Biochemist: What are the two sequences?

Structural biologist: The target is ribosome-binding factor A from the Parcubacteria group: MTTRQEKVGNLIKELAAYYIETQTNRTALITVTHATVSKDLKNATIYITVLPEDKEQAVLDFVKRKRADMRNYLKKKMDTKIIPFIDLEIDLGEKNRQLIDRLSKEI

The starting nanobody is: EVQLVESGGGLVQTGGSLRLSCTASGSTDIRAPAGWYRQVPGTQYELVAGIGSFGFINYEDSVKGRFTISRDNAKNTLYLQMNSLKPEDTGMYYCAGVDHSGYGYSWGQGTQVTVSS

The predicted pose of the binder on its target:
């Protein structure tokens, strides 16, 4: 983790994980797995996993409604000149990994 | 390897108490987001209590005030203290924790909780 882009991404991951945990009661476990940041540092995507899977879309919709508030939280916590605009997505790589592991154990 | 071992279930009368334990070993970690799920026969799994990496706790509405989730990071153990138990709390209880080798969540085998009237 040697680039400014990578360092900003890791900071956003940590801050977003904290922010999401402070939000109201949830019916699912939510993990922030990583964050990506554009080279110009203007945009970031936060990736999450959700357990159970049938709550996935509801959780995603909830956290997406909080994007502006999350960005304001980042403004308060980051000492960077640029604060990226935030979006969130389900981590499909992590989701596929979990499914594969479950199937492997059943075989 | 995913190894989560639940214990502490059993038969108890309405109004009684049980304490569930879940010990994680190998690559499984309860210091990240972790929680207790239950399945009442004929229903879907539901999150009963969850605890995040920063210690923030969520409870299902029906168990608030009666159940307390906690963890002991040194022992890699998750607990669920269940007080004022009701027949509708009957079910199979599972703990879930992060599996670092698989980059996801893993479940234990479950422990049965049965609350008689």
């Amino acid at each position: 983790m040697t680039t400014r882009q990578e360092k900003v991404g890791n900071l956003i991951k940590e801050l977003a994980a904290y922010y999401i945990e402070t939000q109201t009661n949830r019916t699912a476990l939510i993990t922030v797995t990583h964050a990506t940041v554009s080279k110009d540092l203007k945009n970031a995507t936060i990736y999450i996993t959700v357990l159970p899977e049938d709550k996935e879309q509801a959780v995603l919709d909830f956290v997406k409604r909080k994007r502006a508030d999350m960005r304001n939280y980042l403004k308060k916590k980051m000492d960077t000149k640029i604060i990226p605009f935030i979006d969130l997505e389900i981590d499909l790589g992590e989701k596929n990994r979990q499914l594969i592991d479950r199937l492997s154990k059943e075989i | 390897e995913v190894q989560l071992v639940e214990s502490g279930g059993g038969l108890v009368q309405t109004g009684g108490s049980l304490r569930l334990s879940c010990t994680a070993s190998g690559s499984t970690d309860i210091r990240a987001p972790a929680g207790w799920y239950r399945q009442v026969p004929g229903t879907q799994y539901e999150l009963v209590a969850g605890i995040g990496s920063f210690g923030f706790i969520n409870y299902e509405d029906s168990v608030k005030g009666r159940f307390t989730i906690s963890r002991d990071n040194a022992k890699n153990t998750l607990y669920l203290q269940m007080n004022s138990l009701k027949p509708e709390d009957t079910g199979m209880y599972y703990c879930a924790g992060v599996d670092h080798s698989g980059y996801g969540y893993s479940w234990g085998q479950g422990t049965q909780v049965t609350v008689s009237s």

Biochemist: Where does it sit?

Structural biologist: It covers a target helix carrying A17, Y18, E21 and T22, the following loop, and strands bearing L29, T31, T49 and L51, reaching toward E94. The binder's CDR2 lies against the helix, while its framework Y37, L47 and W107 cover the two leucines. Numbering is sequential along each chain, not an antibody scheme. All structures and binding outcomes here are computed, not measured.

Biochemist: What do V98->F and G104->R do in CDR3?

Structural biologist: Predicted binding is stronger, and this becomes the running best. V98 had no steady contact, whereas F98 lies across target T31, T33 and T49. The pose shifts, and binder Y105 also rests against T31. G104 grazed target E94, and R104 has no steady partner. Covering the threonines plausibly helps, though neither mutation is isolated.

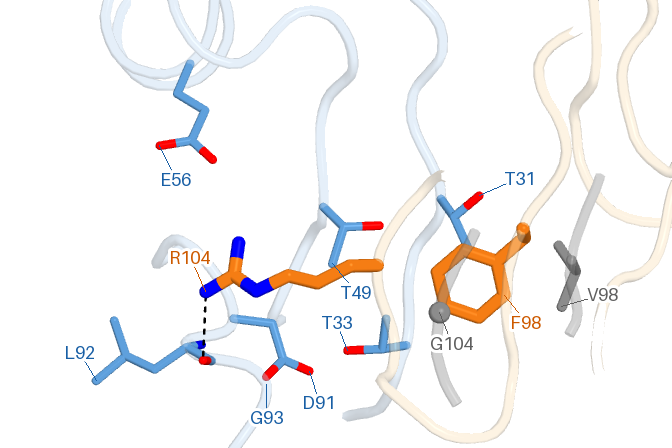
V98->F and G104->R near target T31, T33, T49 and D91, with old side chains gray, new ones orange and target residues blue. These views use one predicted model apiece and draw its polar contacts as dashes; the text goes by what most predictions agree on, which may be fewer bonds.

Biochemist: And G35->V, in CDR1?

Structural biologist: It is predicted to impair binding severely. G35 just brushes target L29, and with valine no reliable pose emerges. There may be no room for a branched side chain, so glycine stays.

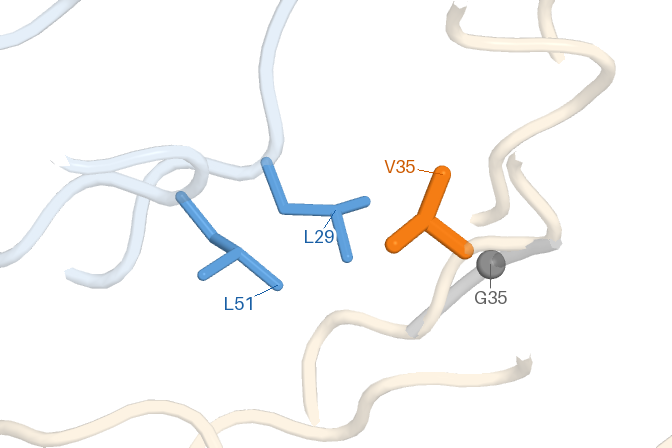
G35->V laid onto the earlier pose, beside target L29 and L51.

Biochemist: What about G102->R with Y103->R, in CDR3?

Structural biologist: The pair is predicted to improve binding and is carried forward. G102 had no steady contact, but R102 lies against target E94, their backbones hydrogen-bonded. Y103 only skimmed the target, while R103 forms a salt bridge with D91 and touches G93. Binder R104 now pairs with target E53 too. Positive charge seems to suit this acidic patch.

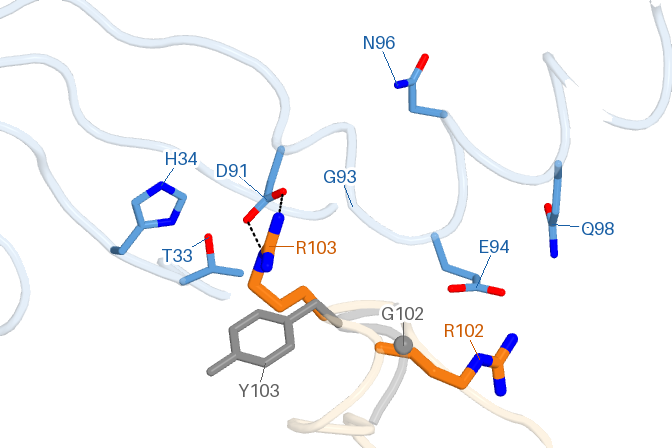
G102->R and Y103->R near target D91, G93 and E94.

Biochemist: In CDR2, how do S53->N and F54->L fare?

Structural biologist: Predicted binding is much weaker, so both are dropped. N53 keeps serine's backbone hydrogen bond to target E21. F54 covered target A17, Y18 and E21, but L54 loses A17 and its own backbone bond to E21. A smaller, nonaromatic side chain probably covers the helix less well, although N53 may share the blame.

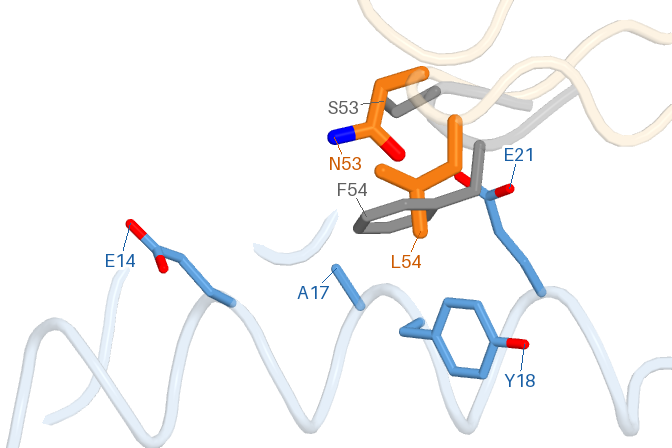
S53->N and F54->L beside target A17, Y18 and E21.

Biochemist: And nearby F56->R?

Structural biologist: Predicted binding is about the same. Arginine gives up the ring's contact with target Y18 but stays against E21 and T22. Binder G55 and R56 gain backbone hydrogen bonds to E21, while Y37 loses one to target L29. Gains and losses may cancel, and F56 remains.

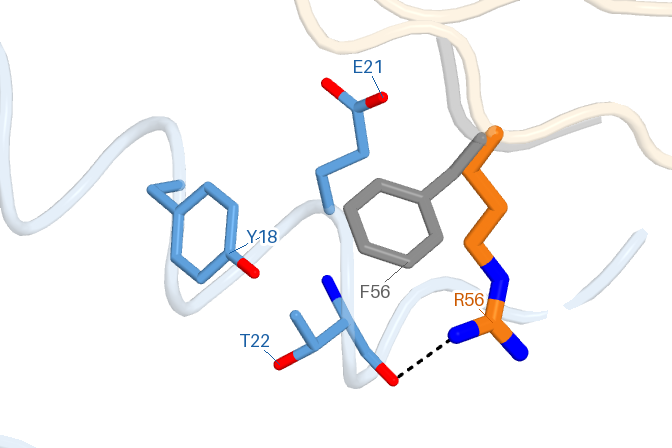
F56->R beside target Y18, E21 and T22.

Biochemist: What happens with F98->L and Y105->L in CDR3?

Structural biologist: The prediction hardly moves, and neither is kept. L98 holds target T31 but loses T33 and T49. L105 lacks tyrosine's hydrogen bond to T31, yet adds contact with target I30 and V50 and a backbone bond to T49. The sheet seems to accept aliphatic cover too.

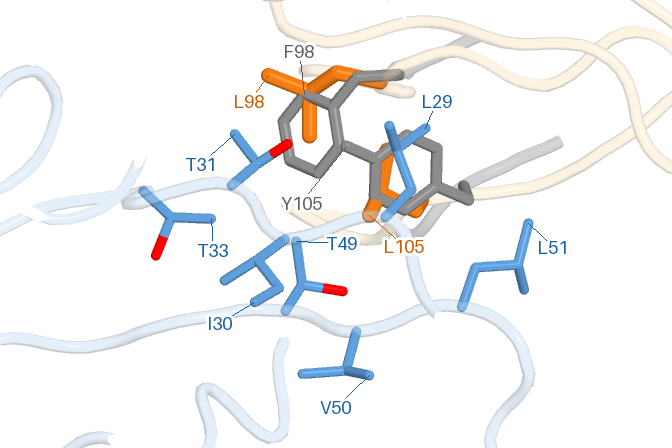
F98->L and Y105->L over target L29, T31, T33, T49 and L51.

Biochemist: How about R102->P with R104->N?

Structural biologist: There is no real change in predicted binding. P102 still touches target E94, without the backbone hydrogen bond, and N104 loses the salt bridge to target E53. These two arginines therefore look replaceable, though the running best retains them.

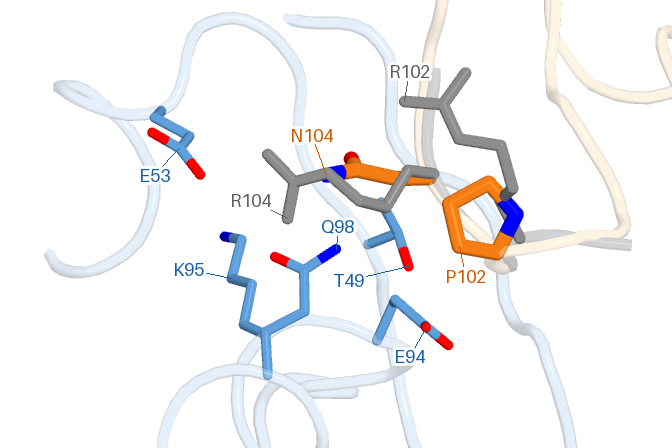
R102->P and R104->N near target E53, E94 and K95.

Biochemist: And N58->T, in CDR2?

Structural biologist: Predicted binding stays level. N58 hydrogen-bonds to the backbone of target R26, while the shorter threonine only grazes N25 and R26. That bond apparently contributes little. N58 stays.

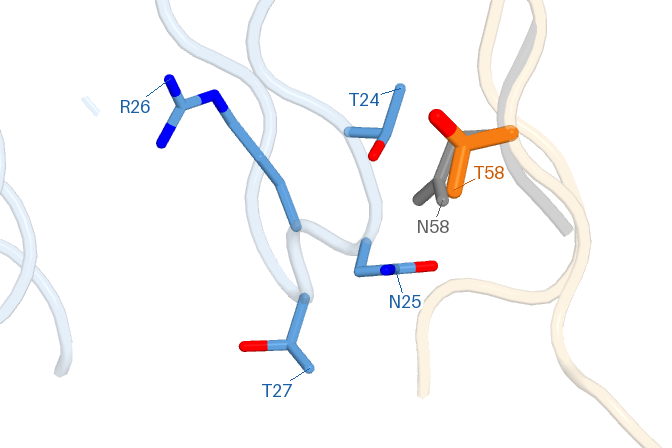
N58->T beside target N25 and R26.

Biochemist: What comes of A34->L in CDR1 with R102->Y in CDR3?

Structural biologist: Together they are predicted to impair binding, and are discarded. L34, like alanine, scarcely reaches target L29. Y102 exchanges the contacts with target E94 for a backbone hydrogen bond to target R97, and binder F98 slips off target T33. Losing E94 could matter, as could extra bulk at binder position 34.

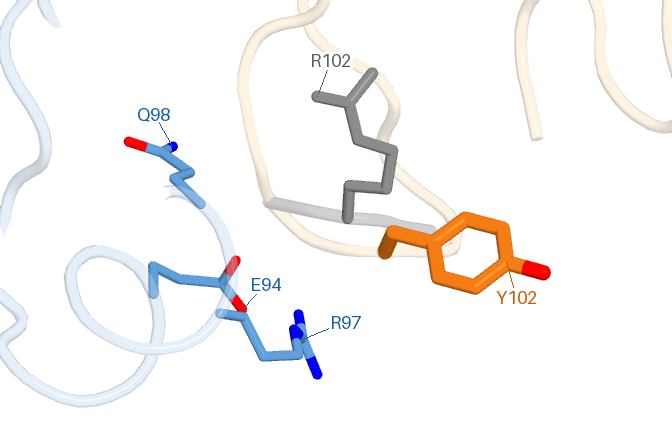
R102->Y near target E94, R97 and Q98.

Biochemist: And A96->P, at the base of CDR3?

Structural biologist: Predicted binding is essentially unchanged. Alanine lightly touches target L29 and L51, and proline settles against L51. A compact nonpolar residue seems to fit without adding much, so A96 remains.

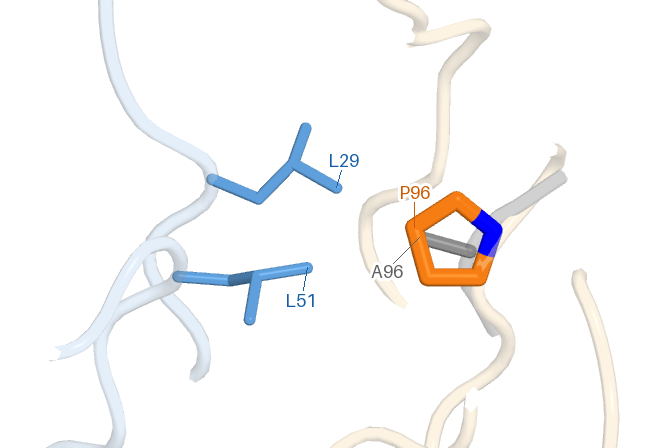
A96->P beside target L29 and L51.

Biochemist: What about F54->I with R104->K?

Structural biologist: Predicted binding is far weaker, and both are rejected. I54 loses target A17, as leucine did. K104 loses the salt bridge to target E53, and binder R102 its backbone bond to E94. Since the N104 mutant tolerated similar losses, I suspect the missing ring at 54, but it isn't isolated.

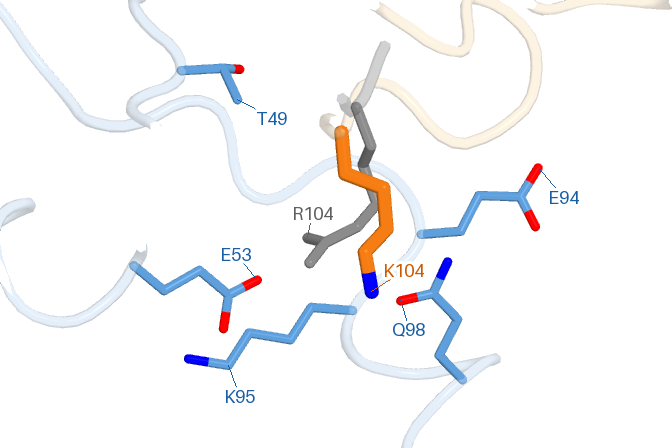
R104->K near target E53, E94 and K95.

Biochemist: And R104->P alone?

Structural biologist: That is predicted to impair binding drastically. Arginine reached target E53, E94 and K95, whereas the proline mutant cannot be placed with confidence. Asparagine was tolerated, so lost charge is an unlikely full explanation. Proline's constrained backbone may distort CDR3. R104 stays.

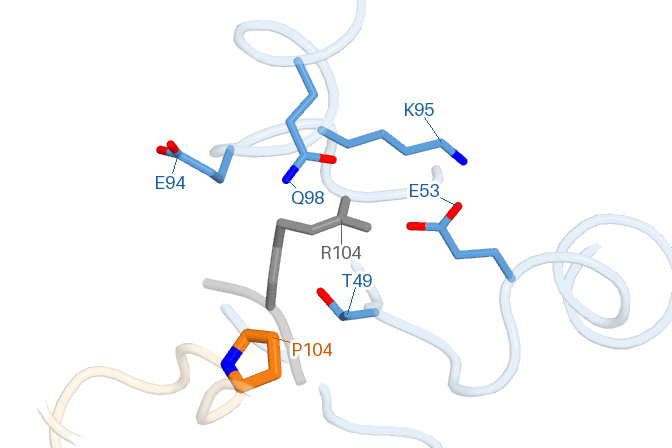
R104->P laid onto the earlier pose, near target E53, E94 and K95.

Biochemist: How do F54->W and N58->E fare?

Structural biologist: Predicted binding is comparable, so neither is adopted. W54 preserves phenylalanine's contacts with target A17, Y18 and E21, consistent with a preference for aromatic rings. E58 adds a salt bridge to target R26 and further loop contacts, with no net benefit for the pair.

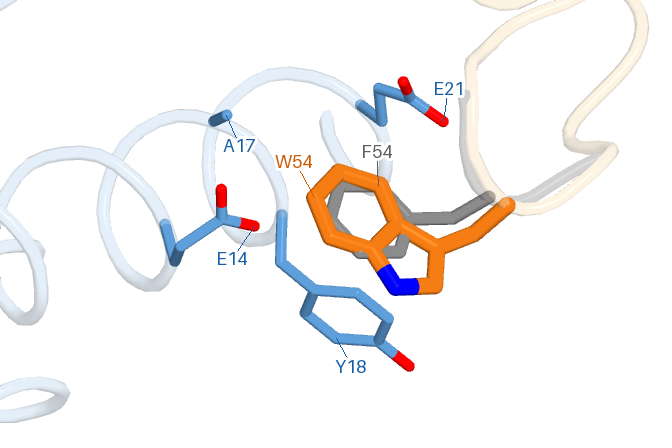
F54->W beside target A17, Y18 and E21.

Biochemist: What do A32->Y and A34->S do in CDR1?

Structural biologist: They give stronger predicted binding and join the running best. A32 only brushed target T31, and the larger Y32 rests against it. S34 remains marginal to target L29. Fuller coverage of the sheet is a plausible reason, though serine's share is unknown.

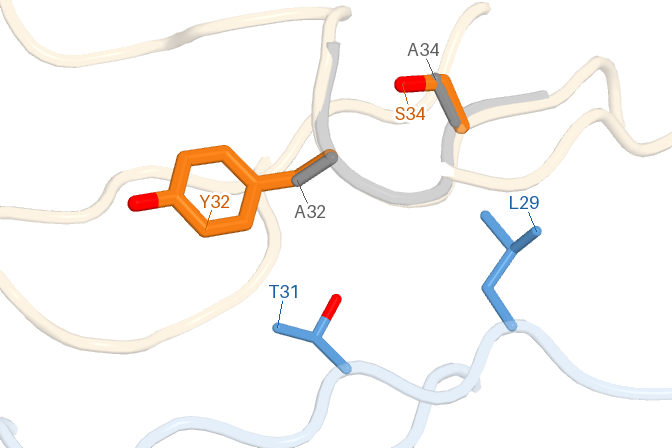
A32->Y and A34->S near target L29 and T31.

Biochemist: And A96->R with Y105->L?

Structural biologist: Predicted binding is sharply weaker, and neither survives. R96 presses against target L51 and the pose shifts. L105 keeps L51 but loses tyrosine's contacts with target L29, T31 and T49, and binder Y32 leaves T31. L105 was tolerated earlier, so a long, charged residue at 96 is the likelier cause.

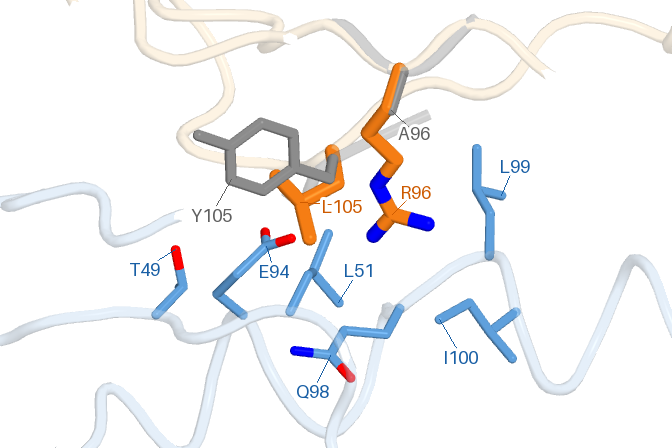
A96->R and Y105->L near target T49, L51 and E94, with the old binder laid onto the new pose.

Biochemist: What about F56->H with Y105->I?

Structural biologist: They leave predicted binding much as it was. H56 loses target T22 but keeps Y18 and hydrogen-bonds to E21. I105 spreads over the target strands, including I30 and V50, without tyrosine's hydrogen bond to T31, which again looks dispensable. Neither is carried forward.

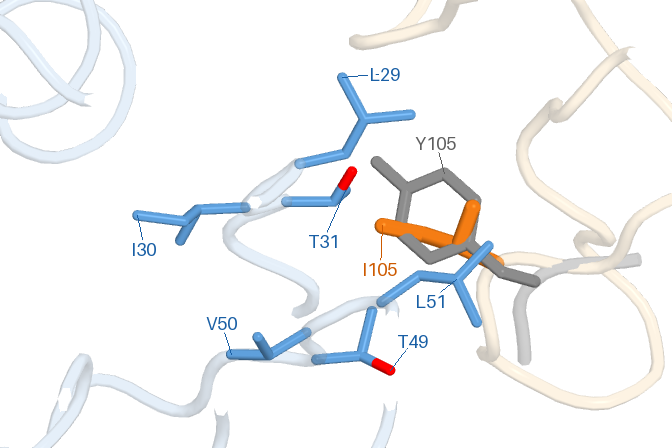
Y105->I over target L29, I30, T31, T49, V50 and L51.

Biochemist: And G50->Y, in CDR2?

Structural biologist: It is predicted to improve binding and is kept. Glycine hardly reached target L29, while tyrosine lies against both L29 and R26, probably filling unused space. Binder S53 gains a hydrogen bond to target E21 and R104 a salt bridge to target E56, though binder P33 leaves target T31.

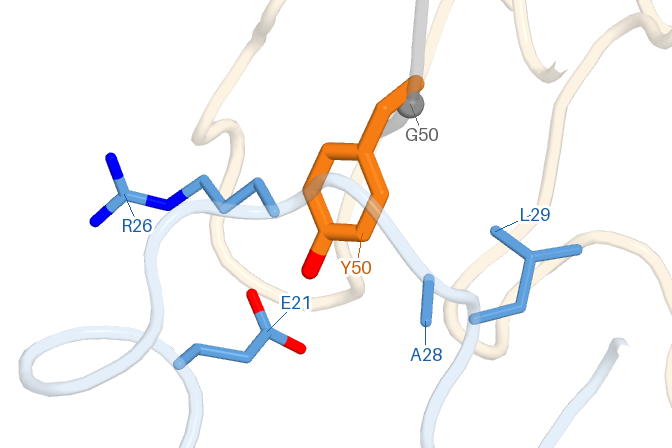
G50->Y near target E21, R26, A28 and L29.

Biochemist: Which design comes out best overall?

Structural biologist: That last mutant, combining A32->Y, A34->S, G50->Y, V98->F, G102->R, Y103->R and G104->R. Its predicted binding is far stronger than the start's, with a confidently modelled interface: EVQLVESGGGLVQTGGSLRLSCTASGSTDIRYPSGWYRQVPGTQYELVAYIGSFGFINYEDSVKGRFTISRDNAKNTLYLQMNSLKPEDTGMYYCAGFDHSRRRYSWGQGTQVTVSS

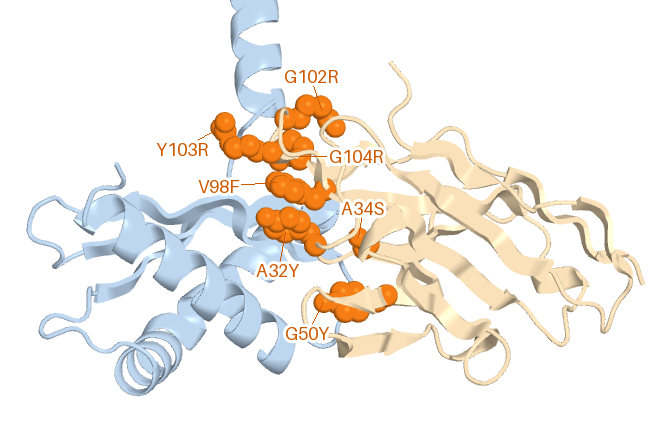
The final complex, with the target pale blue, the binder pale orange and side chains that differ from the start as orange spheres.

Biochemist: So what does this target want from a binder?

Structural biologist: The predictions favor broad nonpolar cover over target L29, T31, T49 and L51. Binder Y32, Y50, F98 and Y105 supply it, alongside the unvaried framework Y37, L47 and W107, and aliphatic residues can serve at 98 and 105. Against the target helix at A17, Y18 and E21, they favor an aromatic ring at binder position 54, with more freedom at 56 and 58. For acidic target D91, E53 and E94, they favor an arginine-rich CDR3 tip, though R102 and R104 can be replaced together.

They disfavor valine at binder position 35 and proline at 104. Less certainly, because these came in pairs, they argue against leucine or isoleucine at 54, arginine at 96, and L34 combined with Y102.